# An antibody Fv against acyl carrier protein

The target is an acyl carrier protein from Actinomycetes.

Target sequence: MAYSEKEILDGLAEIIDEIAGVPAAEVTPEKSFVDDLDIDSLSMVEIAVAAQDKFGVEIPDDQLKDLKTVQDVINYIQK

Starting Fv, with each chain numbered sequentially: VH: QVQLVQSGSELKKPGASVKVSCKASGYTFTDYKMHWVRQAPGQGLEWMGWINADTGEPTYADDFKGRFVFSLDTSVSTAYLQISSLKAEDTAVYYCAREGVFYNSLKYWGQGTLVTVSS VL: DIVMTQSPLSLPVTPGEPASISCKSSQSLLKSDEGRNALAWYLQKPGQSPQLLIYWGSKRASGVPDRFSGSGSGTDFTLKISRVEAEDVGVYYCKQNYGLPAFGQGTKLEIK

Predicted structure:
């Protein structure tokens, strides 16, 4: 079943909270993983793996580098 | 933001039934089990069981096999605890709770529902 | 069934002093395939729902102050508070989820 933007945001916010310790309430679509949320590259890989599992998508490493904001990941998951 | 909001307190007589609701928001309801936990006045926490929100299959702790029934309405993201043939010892606060994403520990808790059984 | 035993059951503490709570299980809680202990610690403050403090025996949940730490493995686990604050009063529970979940009896922490 396809996920709404809100379902994806909610799921990503929980994943980021548990992996990186960023409070879920701070995870909003416009936030940059590096600049706003201070997420390092290892955590970003772990987040991507968790998102693939939860939402049933593939995020190849070369495409992961292009996903800079939470909205970018939401858009990627919905395509 | 995951929230679990439970129904209000109940005052019941012995022999009656009660149905406590737990409305979930902020996540995909069918992705996670819903746990139920009892706390009698002045006592510790007791795990009662869980219900699989995807399949509707309940699992009960031994002491809660019988008069306690877990159910769901996935259309409104709500879990229910029904207790039949109420006894005075059923007087307690009843909590719903959900696990974390990566761990089975109970990260999110409802506010609790006081059920008082008194003649 | 896995029996969880906490000690002490009552713990009066002076503010600013450390506190230590023990939890012992009748079986090992170490999941060998994961290398993780299926043990959590919860705090229930007066009039509130329980809140998760520690999972996997030693990992702090998000938002929990670093004065709380969990240690131990297998059957013996300890929760430590390095400097007790007034807001730390309440009942502390350990809980196993190796099998069907079960709580310890609770340890009531009070300011003396």
């Amino acid at each position: 079943m396809a996920y709404s933007e809100k379902e994806i945001l909610d799921g990503l916010a929980e994943i980021i909270d548990e992996i990186a310790g960023v409070p879920a309430a701070e995870v909003t679509p416009e936030k940059s993983f590096v600049d706003d949320l201070d997420i390092d590259s290892l955590s970003m890989v772990e987040i991507a793996v968790a998102a693939q599992d939860k939402f049933g998508v593939e995020i190849p490493d070369d495409q992961l580098k292009d996903l800079k904001t939470v909205q970018d990941v939401i858009n990627y998951i919905q395509k | 933001q995951v929230q679990l909001v439970q129904s209000g307190s109940e005052l019941k007589k012995p022999g009656a039934s009660v149905k406590v609701s737990c409305k979930a928001s902020g996540y995909t309801f069918t992705d996670y089990k819903m746990h139920w936990v009892r706390q009698a006045p002045g006592q510790g926490l007791e795990w009662m069981g869980w219900i699989n929100a995807d399949t509707g299959e309940p699992t009960y702790a031994d002491d809660f096999k019988g008069r306690f029934v877990f159910s769901l309405d996935t259309s409104v993201s709500t879990a229910y605890l029904q207790i039949s043939s109420l006894k005075a010892e059923d007087t307690a606060v009843y909590y719903c709770a959900r696990e974390g994403v990566f761990y089975n520990s109970l990260k999110y808790w409802g506010q609790g529902t006081l059920v008082t059984v008194s003649s | 069934d896995i029996v969880m035993t906490q000690s002490p059951l009552s713990l009066p503490v002076t503010p600013g002093e450390p506190a230590s709570i023990s939890c012992k299980s009748s079986q090992s809680l170490l999941k060998s395939d994961e290398g993780r202990n299926a043990l959590a610690w919860y705090l229930q403050k007066p009039g509130q729902s329980p809140q998760l403090l520690i999972y996997w025996g030693s990992k702090r949940a998000s938002g929990v102050p670093d004065r709380f730490s969990g240690s131990g493995s297998g059957t013996d686990f300890t929760l430590k508070i390095s400097r007790v604050e007034a807001e730390d009063v309440g009942v502390y529970y350990c809980k196993q989820n190796y099998g069907l979940p079960a709580f310890g009896q609770g340890t009531k922490l009070e300011i003396k």

All structures and binding effects described here are computational predictions, not measurements.

## CDR-H3 and the loops around it

The first variant, VH V101L with VH F102P, is predicted to bind far worse than the starting design, our initial baseline. Both original residues hydrogen-bond through their backbones to target E18, and VH F102 rests against target I15, E18, I19 and A50. Proline has no amide hydrogen and restricts the backbone, so it may disrupt this arrangement, but the variant has no reliable pose in which to check.

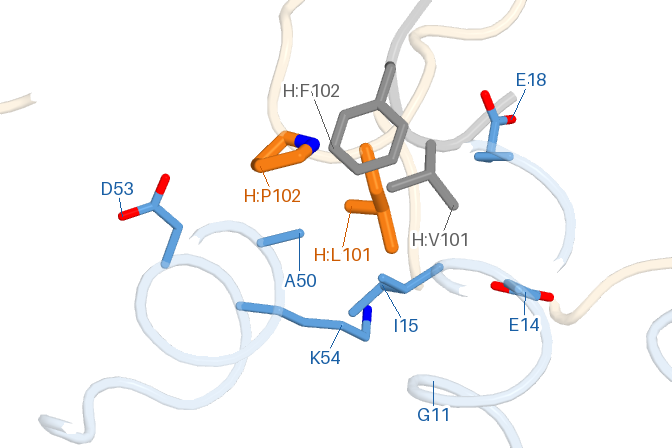
VH V101L and F102P near target E14, I15, E18 and A50, with old side chains gray, new ones orange and target residues blue. Here and below, any dashes link polar atoms that lie close in one sampled model; the discussion ignores those that don't recur across predictions.

Combining VH Y108W with VL S62A also gives much worse predicted binding. Each change removes a hydroxyl: in the baseline, VH Y108 hydrogen-bonds to target E14 and VL S62 to target D17. Hydroxyls are good partners for carboxylates, so either loss could matter, though the new contacts are uncertain.

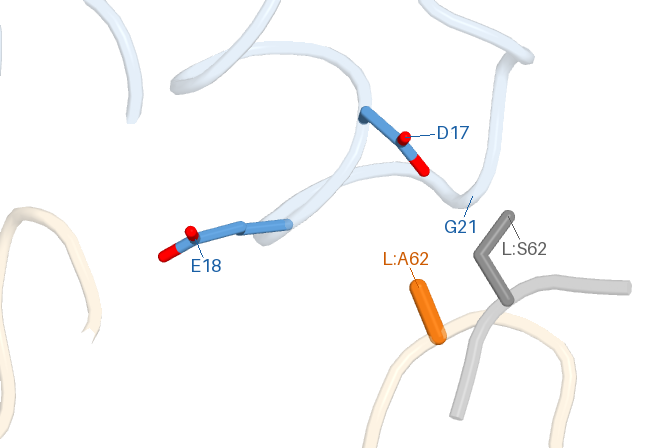
VL S62A beside target D17, E18 and G21.

With VH Y32I and VH G100Y, the Fv is predicted to bind worse. Isoleucine cannot reproduce the hydrogen bond from VH Y32 to target K54, and a tyrosine may crowd the loop where VH G100 only grazes target E18. The variant cannot be placed well enough to distinguish these explanations.

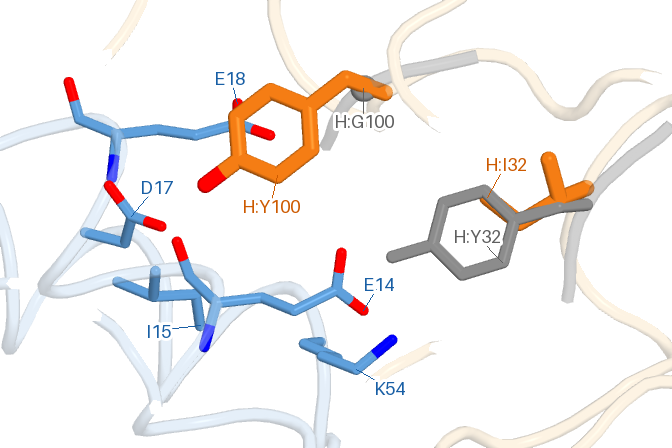
VH Y32I and G100Y overlaid on the baseline pose, near target E14, E18 and K54.

VH Y108D plus VL S62L is predicted to bind far worse. No trustworthy pose emerges, but aspartate would bring a negative charge toward target E14, and the leucine side chain cannot hydrogen-bond to target D17.

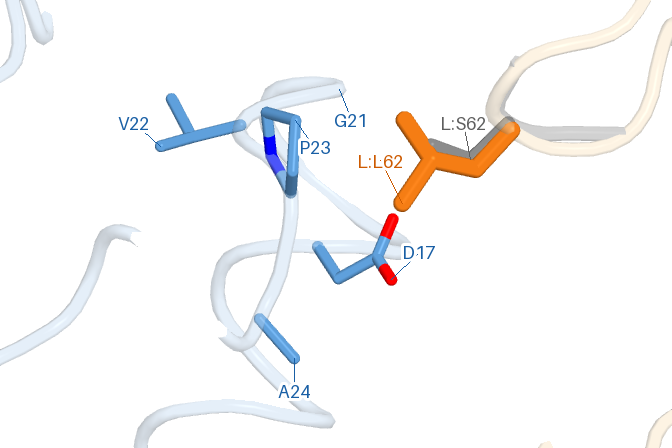
VL S62L overlaid on the baseline pose, beside target D17 and G21 to A24.

Predicted binding is worse for VH Y32D with VH K107I. In the baseline, VH K107 forms salt bridges with target D17 and E18, which isoleucine cannot do. The new geometry is unclear, but removing a positive charge while adding a negative one probably suits this acidic helix poorly.

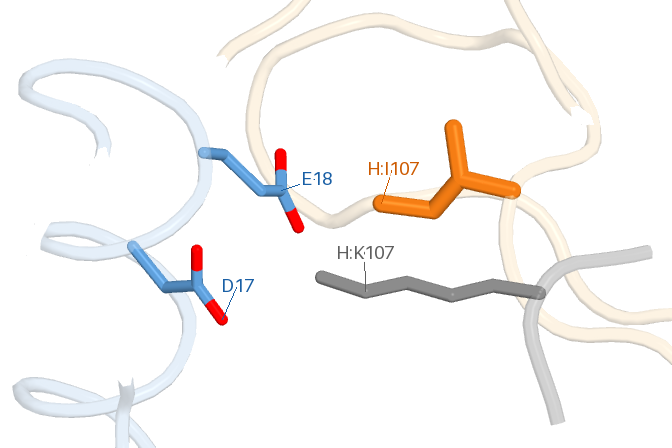
VH K107I opposite target D17 and E18.

## CDR-H1 and CDR-L2 at the edges

Next come VH T28K and VH S105A, which together are predicted to bind better. Where VH T28 only brushes target E7, the longer lysine lies against target Y3 and E7 and hydrogen-bonds to the backbone of target A2. Nearby, VH D31 gains packing and a hydrogen bond with target Y3. VH position 105 makes no steady contact in either form, so the lysine is the likelier contributor, although an indirect effect of alanine is possible. Both changes enter the baseline.

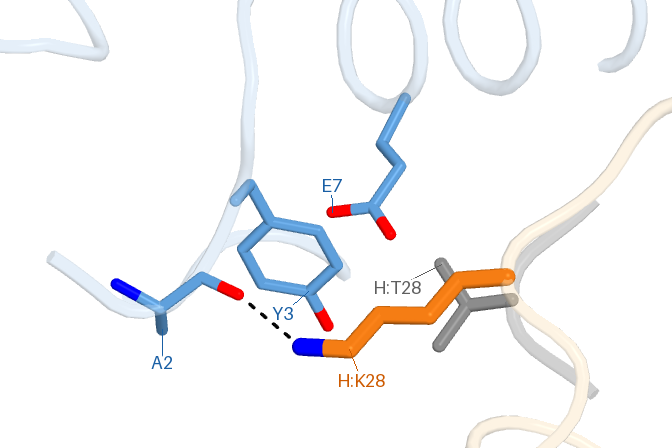
VH T28K with target A2, Y3 and E7.

The variant carrying VH K28L and VL S62R is predicted to bind worse than this new baseline. Leucine keeps the packing against target Y3 and E7 but loses the hydrogen bond to target A2. Arginine adds a salt bridge to target D17 and hydrogen bonds to the target backbone. Meanwhile, VH V101 loses its hold on target E18 and VH V2 leaves target E14, suggesting that the gains at the edge come at a cost to the centre.

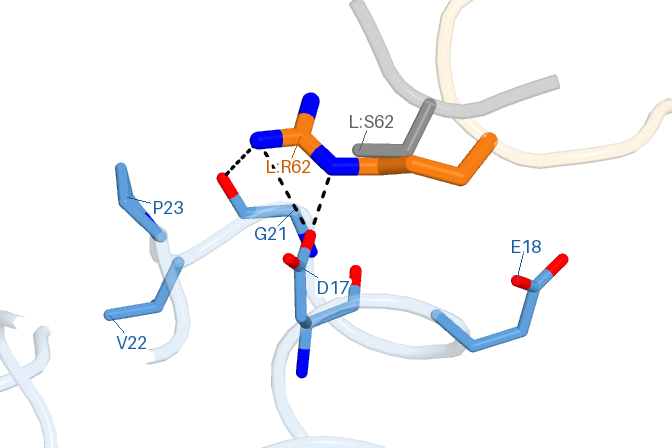
VL S62R among target D17, E18 and G21 to P23.

## Along the acidic helix

For VH V101T with VH K107Y, the prediction is much worse binding. Threonine puts a polar group where valine packs against target E14 and E18, and tyrosine cannot replace the lysine's salt bridge to target E18. Either could be costly, but the modelled complex is too uncertain to say.

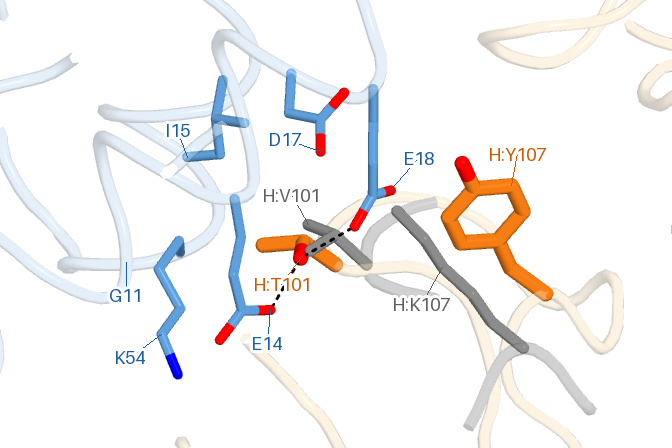
VH V101T and K107Y near target E14, I15, D17 and E18.

Pairing VH Y108F with VL S62D is likewise predicted to bind far worse. Phenylalanine keeps the ring but lacks the hydroxyl for target E14, while aspartate would face the like charge of target D17. With no dependable pose, this reading rests on the baseline contacts.

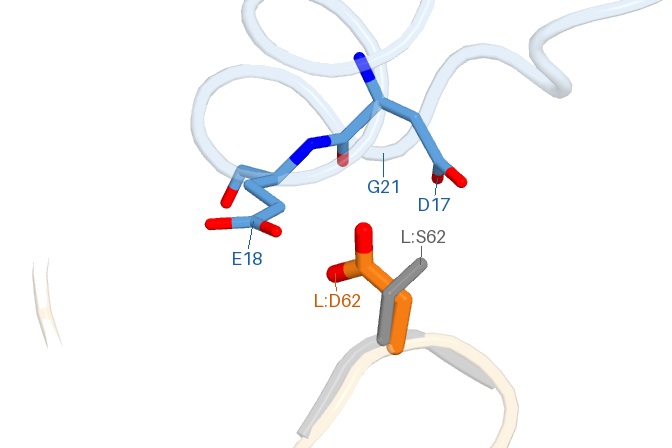
VL S62D overlaid on the baseline pose, near target D17, E18 and G21.

VH V101I and VH K107I together make predicted binding far worse. The first change adds just one carbon, whereas the second removes the charge that pairs with target E18. That makes the lost lysine the more natural suspect, though the new contacts cannot be assigned.

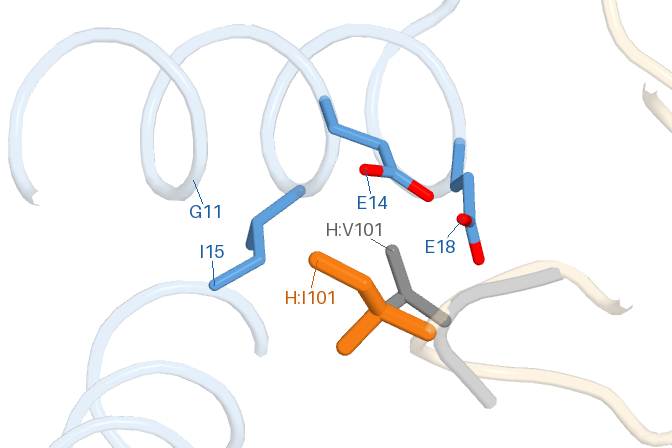
VH V101I with target G11, E14, I15 and E18.

VH V101I and VH F102L together make predicted binding far better. Isoleucine keeps the contacts with target E14 and E18 and also reaches target G11, I15 and K54, plausibly filling space beside the glycine. Leucine touches target E18 and I19 but gives up target I15 and A50. Both backbone hydrogen bonds to target E18 survive. The pair joins the baseline, with neither change's share isolated, and its success strengthens the case against VH K107I in the previous variant.

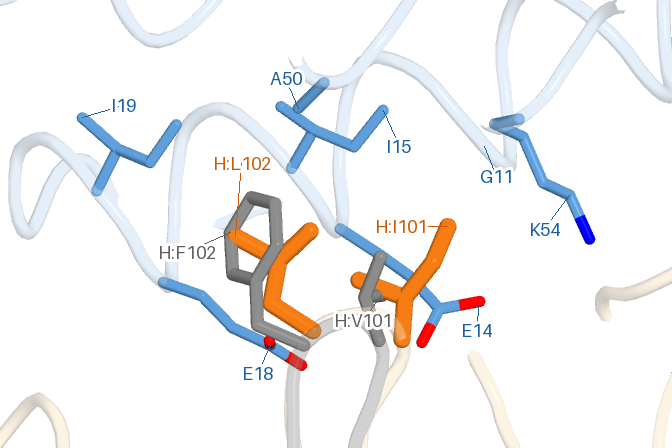
VH V101I and F102L with target G11, I15, E18, I19, A50 and K54.

The Fv with VH Y103F and VH N104Y is predicted to bind about as well as the baseline. Either ring at VH 103 leans on target E18, so the hydroxyl looks dispensable, and neither residue at VH 104 engages the target steadily. The baseline stays as it is.

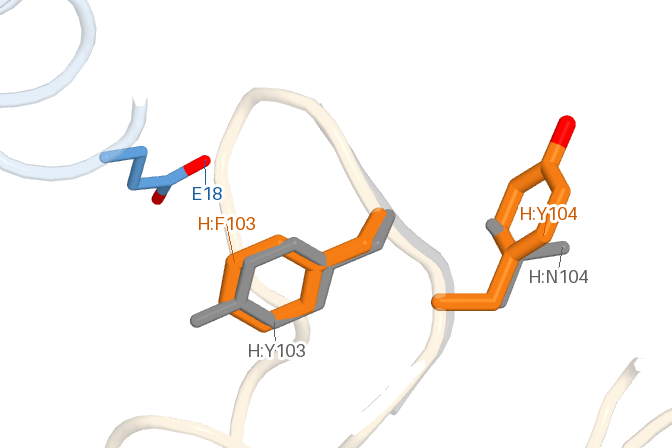
VH Y103F and N104Y near target E18.

Making VH I101V alongside VH K107R leaves predicted binding essentially unchanged. Valine loses target G11 and K54, and arginine only skims target D17 instead of bridging to target D17 and E18. The contacts do not explain why this costs so little, and the result cautions against crediting VH I101 alone for the earlier gain. Neither change is kept.

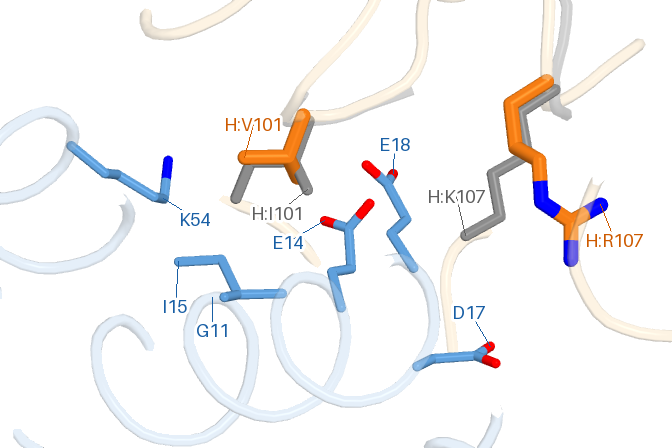
VH I101V and K107R with target G11, D17, E18 and K54.

## Between the rim and the CDR-H3 core

VH Y32S with VH Y103F is predicted to bind better. Serine gives up the hydrogen bond to target K54 and makes no lasting contact, while phenylalanine stays against target E18. Elsewhere, VH L102 picks up target I15 and A50, and VL S62 loses its packing against target D17. Perhaps CDR-H3 settles more snugly onto the hydrophobic patch, although the changed residues' own contacts do not account for the gain. Both changes are carried forward.

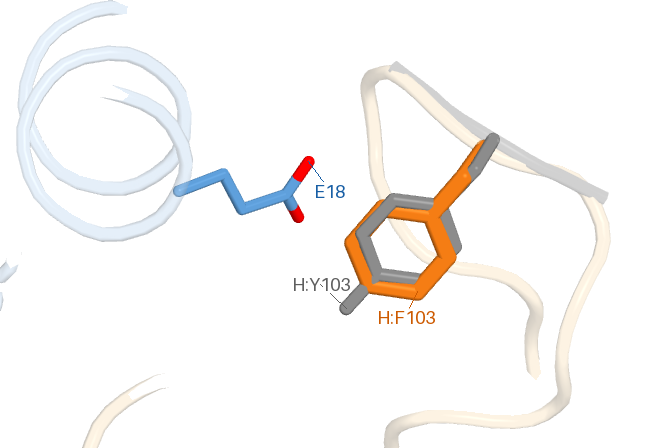
VH Y103F beside target E18.

Introducing VH D31Y and VL S62T yields worse predicted binding. Tyrosine reaches target G11 and the backbone of target E7, but sacrifices the aspartate's salt bridge to target K54 and its contacts with target Y3. Threonine keeps a hydrogen bond to target D17 and adds packing, so the loss of VH D31 is the more apparent liability.

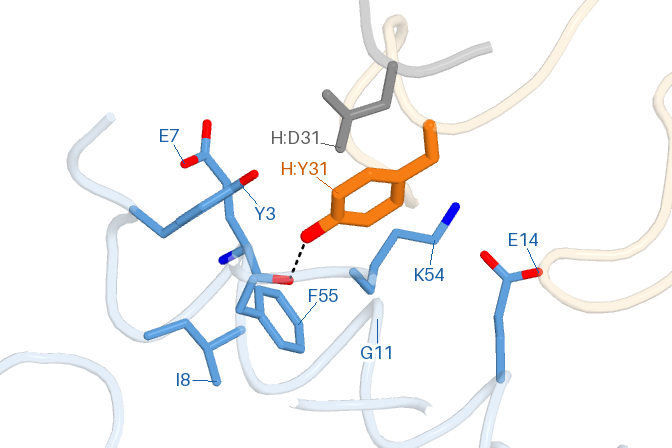
VH D31Y among target Y3, E7, G11 and K54.

A variant with VH G26E and VL S62R is predicted to bind far worse. The glutamate scarcely reaches target K6 and D10, while arginine again forms a salt bridge with target D17. However, VH K28 loses its packing on target Y3, VH D31 its hydrogen bond to that residue, and VH V2 its contact with target E14. Replacing glycine may distort CDR-H1, or arginine may shift the Fv, since the VH V2 contact disappears in both variants containing VL R62.

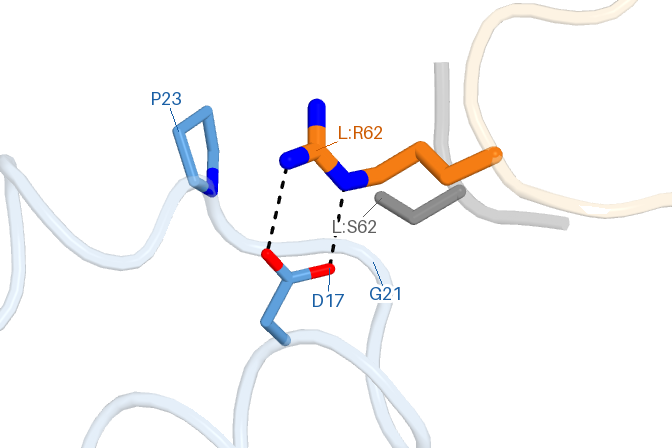
VL S62R beside target D17, G21 and P23.

With VH R98V and VH L102P, predicted binding is much worse. Valine cannot make the salt bridge from VH R98 to target E14, and proline would probably disturb both the backbone hydrogen bond to target E18 and the hydrophobic packing beside it. The variant finds no convincing placement.

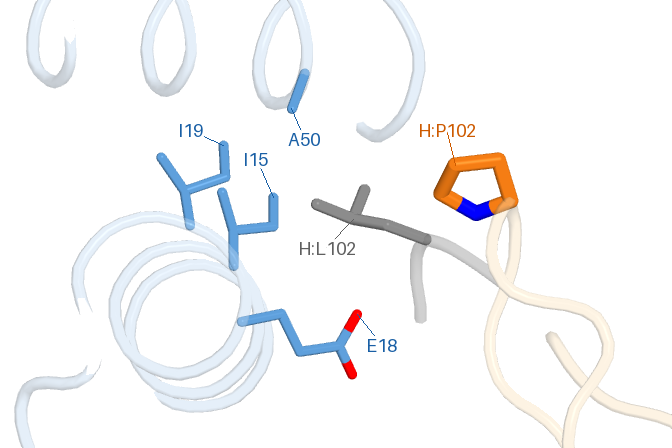
VH L102P overlaid on the baseline pose, with target I15, E18, I19 and A50.

## The interface as a whole

The best design carries VH T28K, Y32S, V101I, F102L, Y103F and S105A, with VL unchanged. It is predicted to bind far better than the start, and its interface is modelled with confidence.

Final sequence: VH: QVQLVQSGSELKKPGASVKVSCKASGYKFTDSKMHWVRQAPGQGLEWMGWINADTGEPTYADDFKGRFVFSLDTSVSTAYLQISSLKAEDTAVYYCAREGILFNALKYWGQGTLVTVSS VL: DIVMTQSPLSLPVTPGEPASISCKSSQSLLKSDEGRNALAWYLQKPGQSPQLLIYWGSKRASGVPDRFSGSGSGTDFTLKISRVEAEDVGVYYCKQNYGLPAFGQGTKLEIK

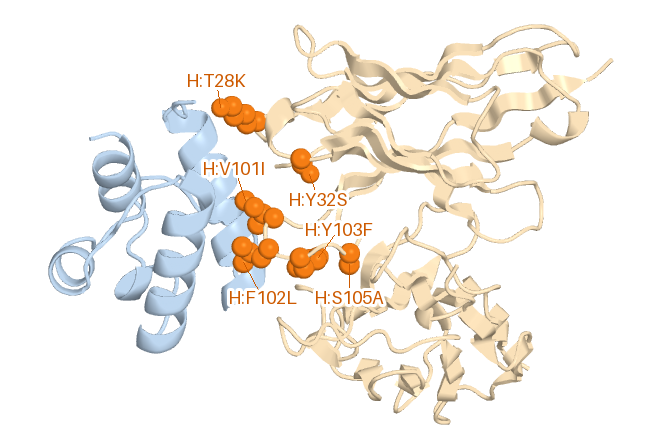
The final complex, with the target pale blue, the Fv pale orange and side chains that differ from the start as orange spheres.

The predictions favor a hydrophobic CDR-H3 tip surrounded by partners for the target's acidic side chains. Aliphatic residues at VH 101 and 102 cover target I15, I19 and A50 while their backbones hydrogen-bond to target E18, against which an aromatic ring at VH 103 also rests. VH R98 and Y108 supply a positive charge and a hydroxyl for target E14, VH K107 a positive charge for target D17 and E18, and VL S62 a small hydrogen-bond donor for target D17. At the rim, the favored combination is a long, basic VH K28 near target Y3 and E7, an acidic VH D31 facing target K54, and a small residue at VH 32.

Because every variant changes two residues, the warnings are inferences. The predictions argue against proline at VH 102, uncharged residues at VH 98 or 107, and replacing VH D31, VH Y108 or VL S62. They also disfavor extra contacts at the edge when established ones elsewhere are lost in exchange.